# Nanobody mutations against 4-hydroxy-2-oxoglutarate aldolase

Target, from Cytobacillus firmus (possibly a single domain): MQAVDFIKAQVIVAVIREATAENIVPIASALYDGGVKVLEVTAETPGVMAMIEKVRVELGDKVLVGAGTVLGPETARAAIMAGSQFIVSPSLNN

Starting nanobody, numbered sequentially: QVQLQESGGGLVQAGGSLRLSCAASGSIDNIVGWGWYRQAPGKQREFVAISIFTFTIYAGSVKGRFTISRDNAKNTVYLQMNSLEPEDTAVYYCNVRTIFGTYWGQGTQVTVSA

The two are predicted to dock like this:
């Protein structure tokens, strides 16, 4: 399933700003129980790439995880390499 | 290790209200979220409500009738249940999620009579 098709099927997207690499998996698991299946971790969050990797490893195909507030191509590339399934960028919206 | 003690269940007539409580003790510093779940006879346990950071999420069947809240000073989560219906009859469980795992209470029975 392509990322855009998965997002179209989901009702709720959570934007995560308070998470750390240590707590992202229990947070995502709780949100999944509540029906939240799309997670956006802001690229400004320390440890964002590790968080994306952990969600991909621990929650597999249960949740769609991506990076938000991506301001440049090097950050986008790093997020994709960490396993991001989508990228949100303010500059792309312009 | 987190220990949870639920209370506040009982018998109530349809249209009535109950307030469930769940007090956490032990290694509580690592709690990242609180939840309420329920299990009716012959059914799987189902999600009712969660409170995690600034997110509060409810199952569609209870939204507008139930309210999850928290008292951090007492390490206690509440579930205010209003406009109860017989279909709300179940054993209600609280849980907490930590970086080390998920811990569950023993459950409290809620019975709503017609």
């Amino acid at each position: 399933m392509q990322a855009v098709d998965f997002i179209k099927a989901q009702v709720i997207v959570a934007v995560i700003r308070e998470a750390t690499a240590e707590n992202i998996v229990p947070i995502a698991s709780a949100l999944y129980d509540g029906g939240v299946k799309v997670l956006e971790v802001t690229a400004e969050t320390p440890g964002v790439m590790a968080m994306i990797e952990k969600v991909r490893v621990e929650l597999g195909d249960k949740v769609l995880v991506g990076a938000g507030t991506v301001l440049g191509p090097e950050t986008a590339r790093a997020a994709i390499m960490a396993g991001s399934q989508f990228i949100v960028s303010p500059s792309l919206n312009n | 290790q987190v220990q949870l003690q639920e209370s506040g269940g009982g018998l109530v007539q349809a249209g009535g209200s109950l307030r469930l409580s769940c007090a956490a003790s032990g290694s509580i510093d690592n709690i990242v979220g609180w939840g309420w779940y329920r299990q009716a006879p012959g059914k799987q346990r189902e999600f009712v409500a969660i409170s995690i950071f600034t997110f509060t999420i409810y199952a569609g069947s209870v939204k507008g009738r139930f309210t999850i809240s928290r008292d951090n000073a007492k390490n206690t989560v509440y579930l205010q249940m209003n406009s109860l219906e017989p279909e709300d009859t179940a054993v209600y469980y609280c849980n907490v999620r930590t970086i080390f795992g998920t811990y569950w209470g023993q459950g409290t029975q809620v019975t709503v009579s017609a």

Every structure and effect here is predicted, and none rests on a binding measurement.

1. Are I52T, F53Y and I99N together positive, negative or null for affinity? Negative, by prediction. In the starting baseline, CDR2 residues Ile52 and Phe53 touch target Ile27, while CDR3's Ile99 meets target Glu22 and Asn23. The added polarity may weaken this packing, but no reliable pose emerges.

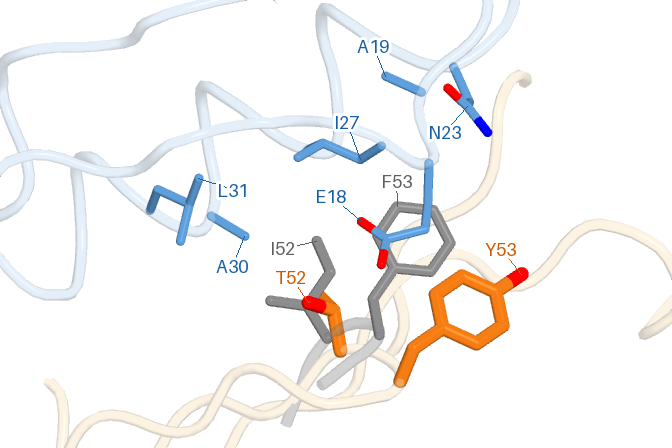
F53Y and I52T overlaid on the baseline pose near target Glu18 and Ile27, with old side chains gray, new ones orange and target residues blue. Each close-up shows one of several predicted models, with close polar atoms joined by dashes; the description keeps to bonds found in a majority of the models.

2. How do I52E, F53Y and T54I change affinity? They probably lower it sharply. The model cannot place this design confidently. Binder Thr54 has no stable contact to lose, whereas a charge at 52, against nonpolar target Ile27, is plausibly costly.

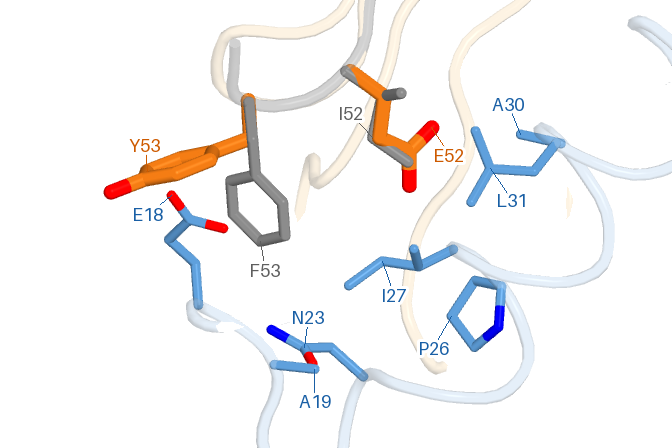
F53Y and I52E overlaid on the baseline pose near target Glu18, Ile27 and Leu31.

3. Is I52M likely to hurt the interaction? No, it probably stays about the same. Methionine keeps the contact with target Ile27, although binder Ile50 loses target Leu31. Another hydrophobic side chain seems acceptable here, and the baseline stands.

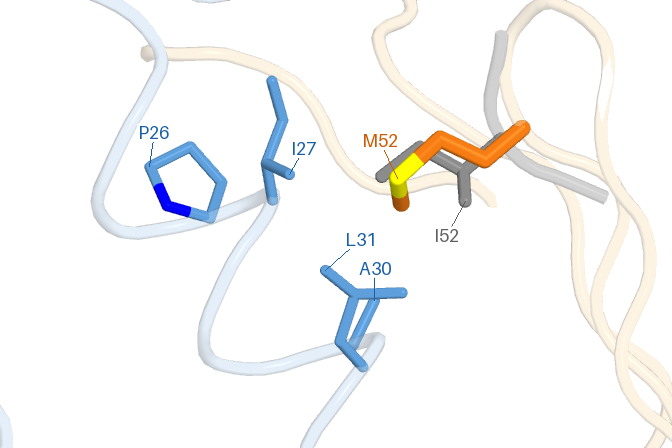
I52M beside target Ile27, Ala30 and Leu31.

4. What do V32I, I57V and I99F do? They greatly erode predicted binding. In the baseline, CDR1's Val32 touches target Asn23 and Ile27, and CDR2's Ile57 covers target Gly34. A ring at 99 might crowd the target, but without a dependable pose the cause stays open.

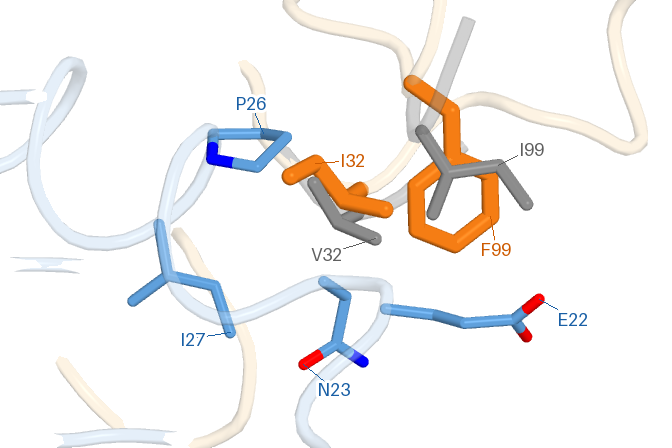
I99F and V32I near target Glu22, Asn23 and Ile27.

5. How do V32T, F53I and F55T look for binding? Very poor, with a steep predicted decline and no trustworthy pose. CDR2's Phe55 normally lies against target Ala14, Ile16 and Leu31, a hydrophobic patch joining strand and helix. Small, polar threonine probably cannot cover it.

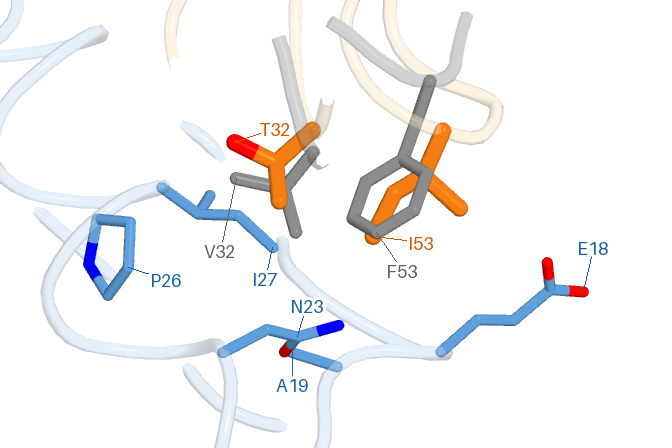
F53I and V32T near target Glu18, Asn23 and Ile27.

6. Would V32A, R97N and T98E count as affinity maturation? No, predicted affinity falls heavily, and the placement is uncertain. CDR3's Arg97 rests on target Pro26 and Ala30, hydrogen-bonds to Ser29 and forms a salt bridge with Asp33. Asparagine cannot supply that charge, and binder Glu98 adds an opposing one.

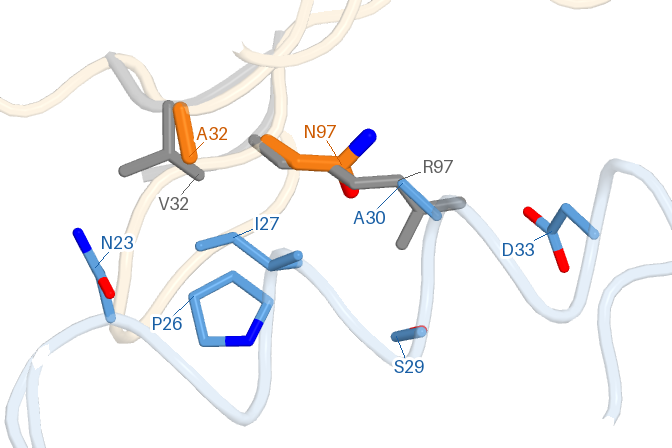
R97N and V32A overlaid on the baseline pose near target Pro26, Ser29 and Asp33.

7. Does F53L rate as positive, negative or null? Positive, most likely, and it becomes the baseline. Leucine keeps target Ile27 and gives up the ring's contact with target Glu18. A smaller aliphatic group may fit more comfortably, though the contacts alone do not explain the gain.

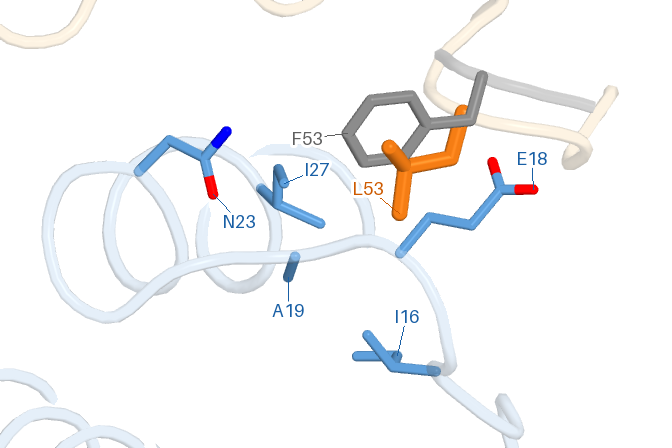
F53L among target Ile16, Glu18 and Ile27.

8. How is affinity affected by I52M, R97T and T98N? It probably drops a long way. No convincing pose is found. Met52 was tolerated in the starting design and binder Thr98 only grazes target Pro26, so suspicion falls on losing the salt bridge to target Asp33.

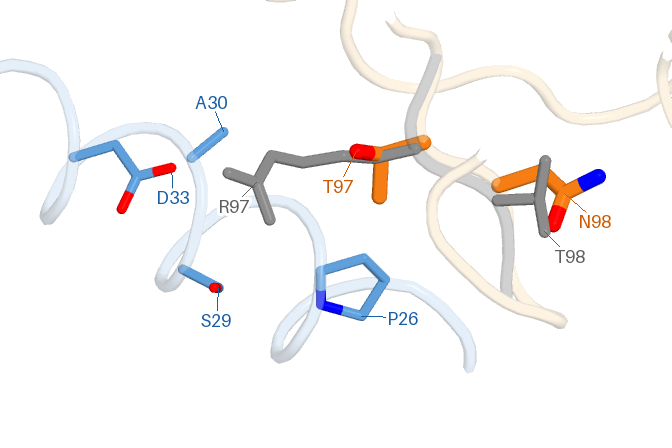
R97T and T98N overlaid on the baseline pose near target Pro26 and Asp33.

9. Are T54G, R97L and T98E likely to harm the interaction? Yes, probably severely, and the complex cannot be modelled reliably. Leucine at 97 could offer packing to target Pro26 and Ala30, but has no polar group for Ser29 or Asp33. Glycine may also loosen CDR2.

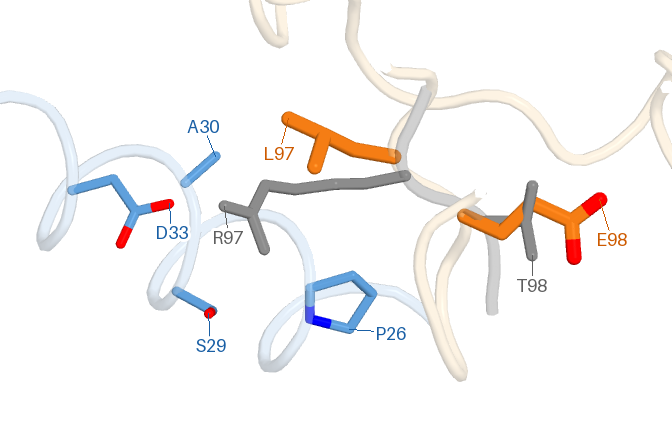
R97L and T98E overlaid on the baseline pose near target Ser29, Ala30 and Asp33.

10. Briefly, how do F55W, R97L and T98V change binding? They are predicted to weaken it greatly. The pose is unresolved. Tryptophan might be too bulky for the patch around target Ile16, but the charge at 97 disappears too, so the ring cannot be judged separately.

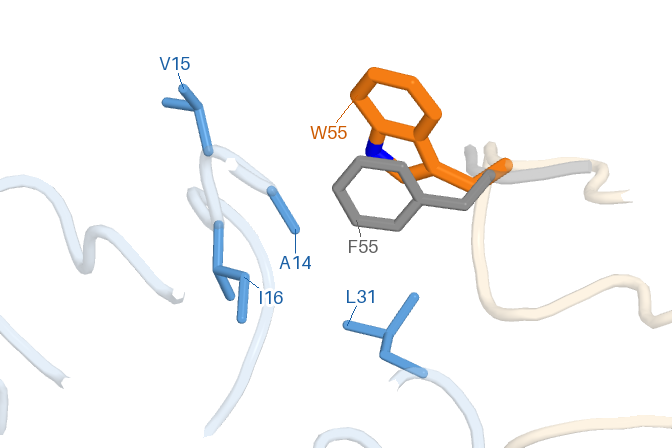
F55W overlaid on the baseline pose near target Ala14, Ile16 and Leu31.

11. How does V32I look for binding? Unremarkable, with predicted binding about level. Like valine in this baseline, isoleucine touches target Asn23, Pro26 and Ile27, while binder Ile52 picks up target Ala30. The extra carbon brings no clear benefit and is not kept.

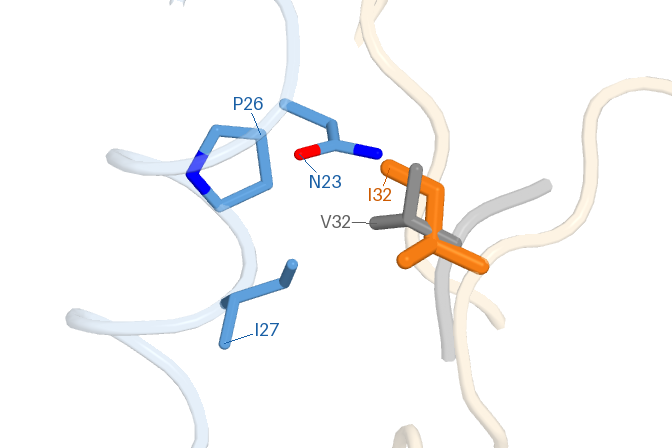
V32I beside target Asn23, Pro26 and Ile27.

12. Do T54A, F55N and T98V mature affinity? No, they are expected to erode it badly, and no firm pose results. Neither binder threonine contributes much direct contact. The likeliest cause is exchanging Phe55 for an amide ill suited to target Ala14, Ile16 and Leu31.

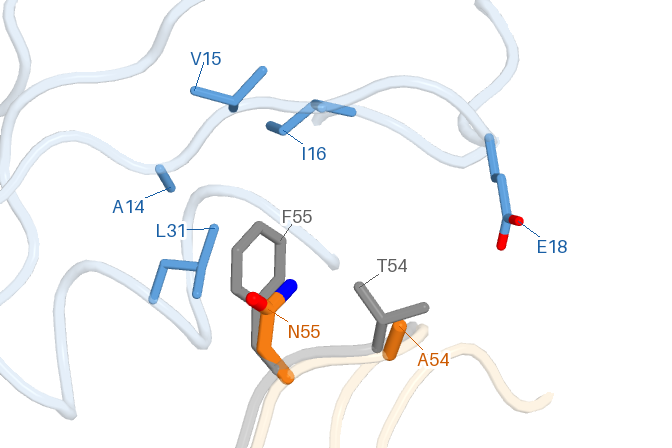
F55N and T54A overlaid on the baseline pose near target Ala14, Ile16 and Leu31.

13. Should I52L, F55L and I99L be rated positive, negative or null? Strongly negative, most likely. Binder Leu52 adds target Ala30 and Leu99 retains target Glu22 and Asn23, but Leu55 has no lasting hold on the target. Hydrophobicity alone seems insufficient at 55, where the ring's reach probably matters.

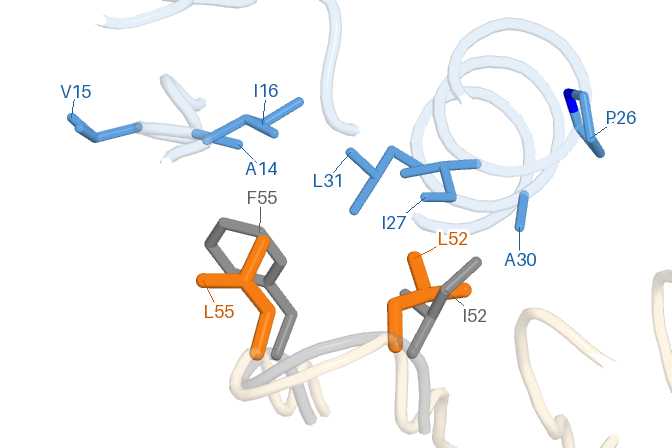
I52L and F55L near target Ile16, Ile27 and Leu31.

14. How do V32N, I52V and R97K change affinity? They probably raise it, and all enter the baseline. Binder Asn32 keeps target Asn23 and Pro26 but releases Ile27. Binder Val52 adds target Ala30 to Ile27 and Leu31. Lysine trades the hydrogen bond to target Ser29 for packing and preserves the Asp33 salt bridge, suggesting that charge matters more than arginine itself. The credit cannot be divided.

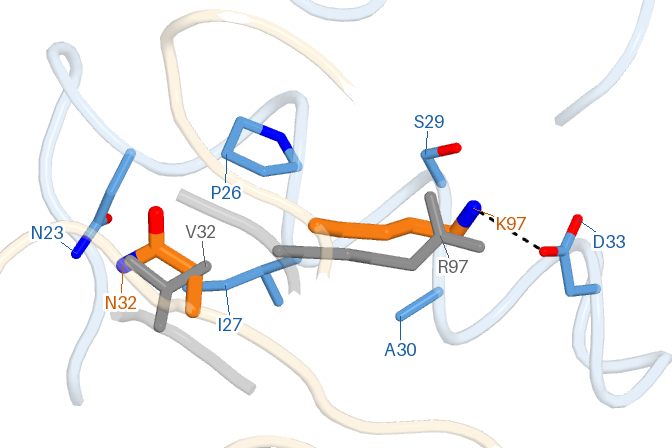
R97K and V32N near target Asn23, Pro26 and Asp33.

15. Would G33A, I50V and I57Q be expected to hurt the interaction? No, they should help, and the baseline takes them on. CDR1's new Ala33 brushes target Ala30, which CDR2's Val50 contacts as isoleucine did. The longer Gln57 keeps target Gly34 and extends to Val36. Broader coverage may explain the gain, though no mutation is isolated.

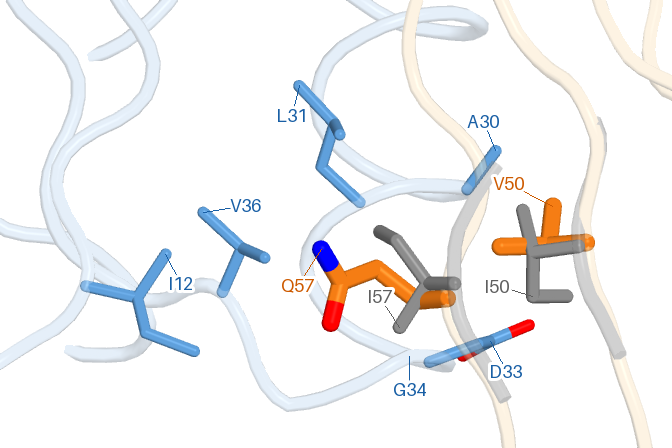
I57Q and I50V near target Ala30, Gly34 and Val36.

16. In short, what do N32P, L53N and I99W do to binding? They erode it substantially in the prediction. Binder Pro32 shifts from target Pro26 to Asn23 and Ile27, and Trp99 keeps only target Glu22. Binder Asn53 abandons target Ile16 and Ile27, both touched by leucine in this baseline. Binder Phe55 also trades target Ile16 for Ile12 and Val36, suggesting disturbed hydrophobic packing across CDR2.

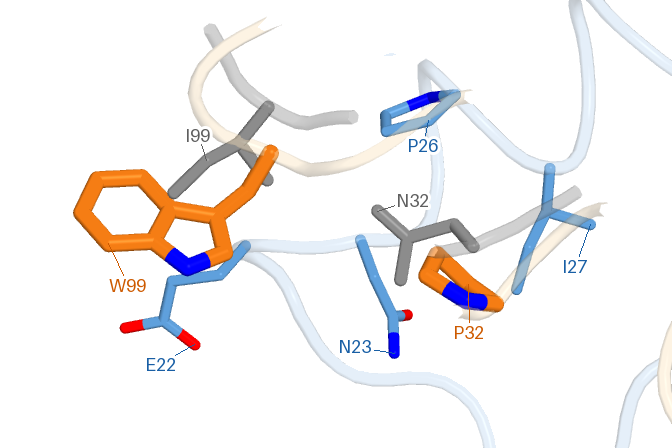
N32P and I99W near target Glu22, Asn23 and Ile27.

17. What is the outlook for A33H, L53S and F55Q? Poor, with far weaker predicted binding and no credible pose. Both binder side chains covering target Ile16 turn polar, probably sacrificing its burial. Histidine may also crowd target Ala30.

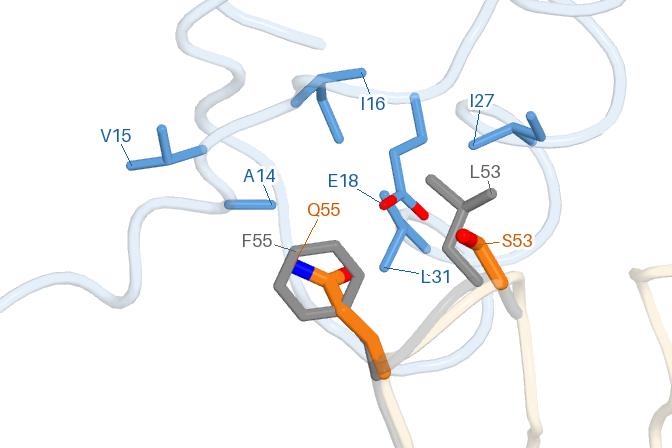
F55Q and L53S overlaid on the baseline pose near target Ile16, Ile27 and Leu31.

18. Is F100L an affinity-maturing mutation? No, predicted affinity stays roughly flat. Neither side chain at this CDR3 position makes consistent target contact, which probably explains the indifference. Phe100 stays.

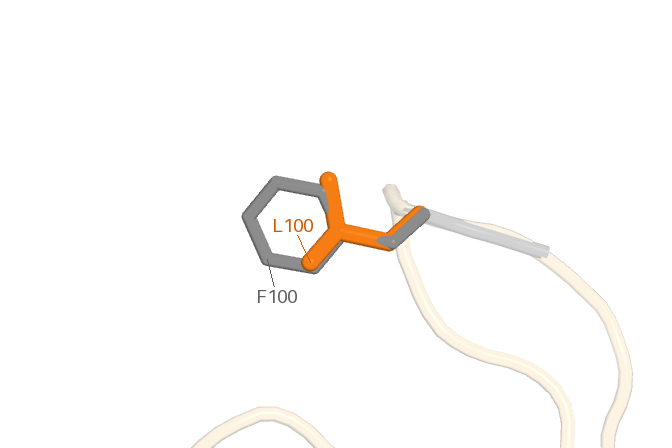
F100L, with no target residue near enough to draw.

Design 15 is the best overall, carrying V32N, G33A, I50V, I52V, F53L, I57Q and R97K. It is predicted to bind far better than the start, with moderate confidence in its interface.

Its sequence: QVQLQESGGGLVQAGGSLRLSCAASGSIDNINAWGWYRQAPGKQREFVAVSVLTFTQYAGSVKGRFTISRDNAKNTVYLQMNSLEPEDTAVYYCNVKTIFGTYWGQGTQVTVSA

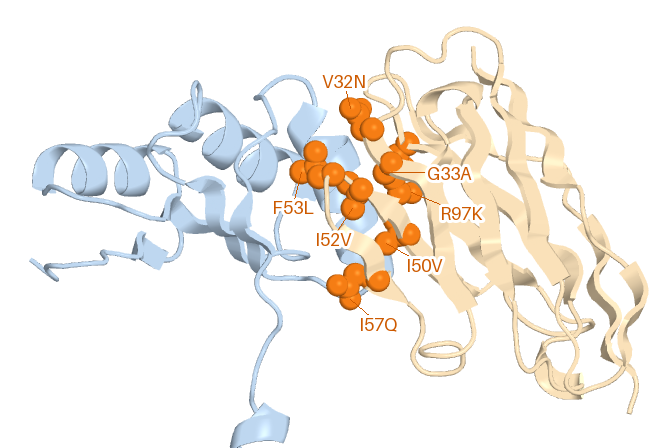
The final complex, with the target pale blue, the binder pale orange and mutated side chains as orange spheres.

For this target, the predictions favor a hydrophobic CDR2: phenylalanine at 55 against target Ala14, Ile16 and Leu31, leucine at 53 against Ile16 and Ile27, and compact aliphatic residues at 50 and 52 along the helix around Ala30. They also favor lysine or arginine at 97, paired with target Asp33, which receives a hydrogen bond from framework Tyr37 and packing from framework Phe47. At the edges, binder Gln57 reaches target Val36, Ile99 meets target Glu22 and Asn23, and position 32 accepts asparagine, valine or isoleucine.

The predictions discourage losing the charge at 97, replacing Phe55, putting polar residues at 52 or 53, and placing aromatic bulk at 99. Each warning comes from combined mutations, so the individual causes remain inferences.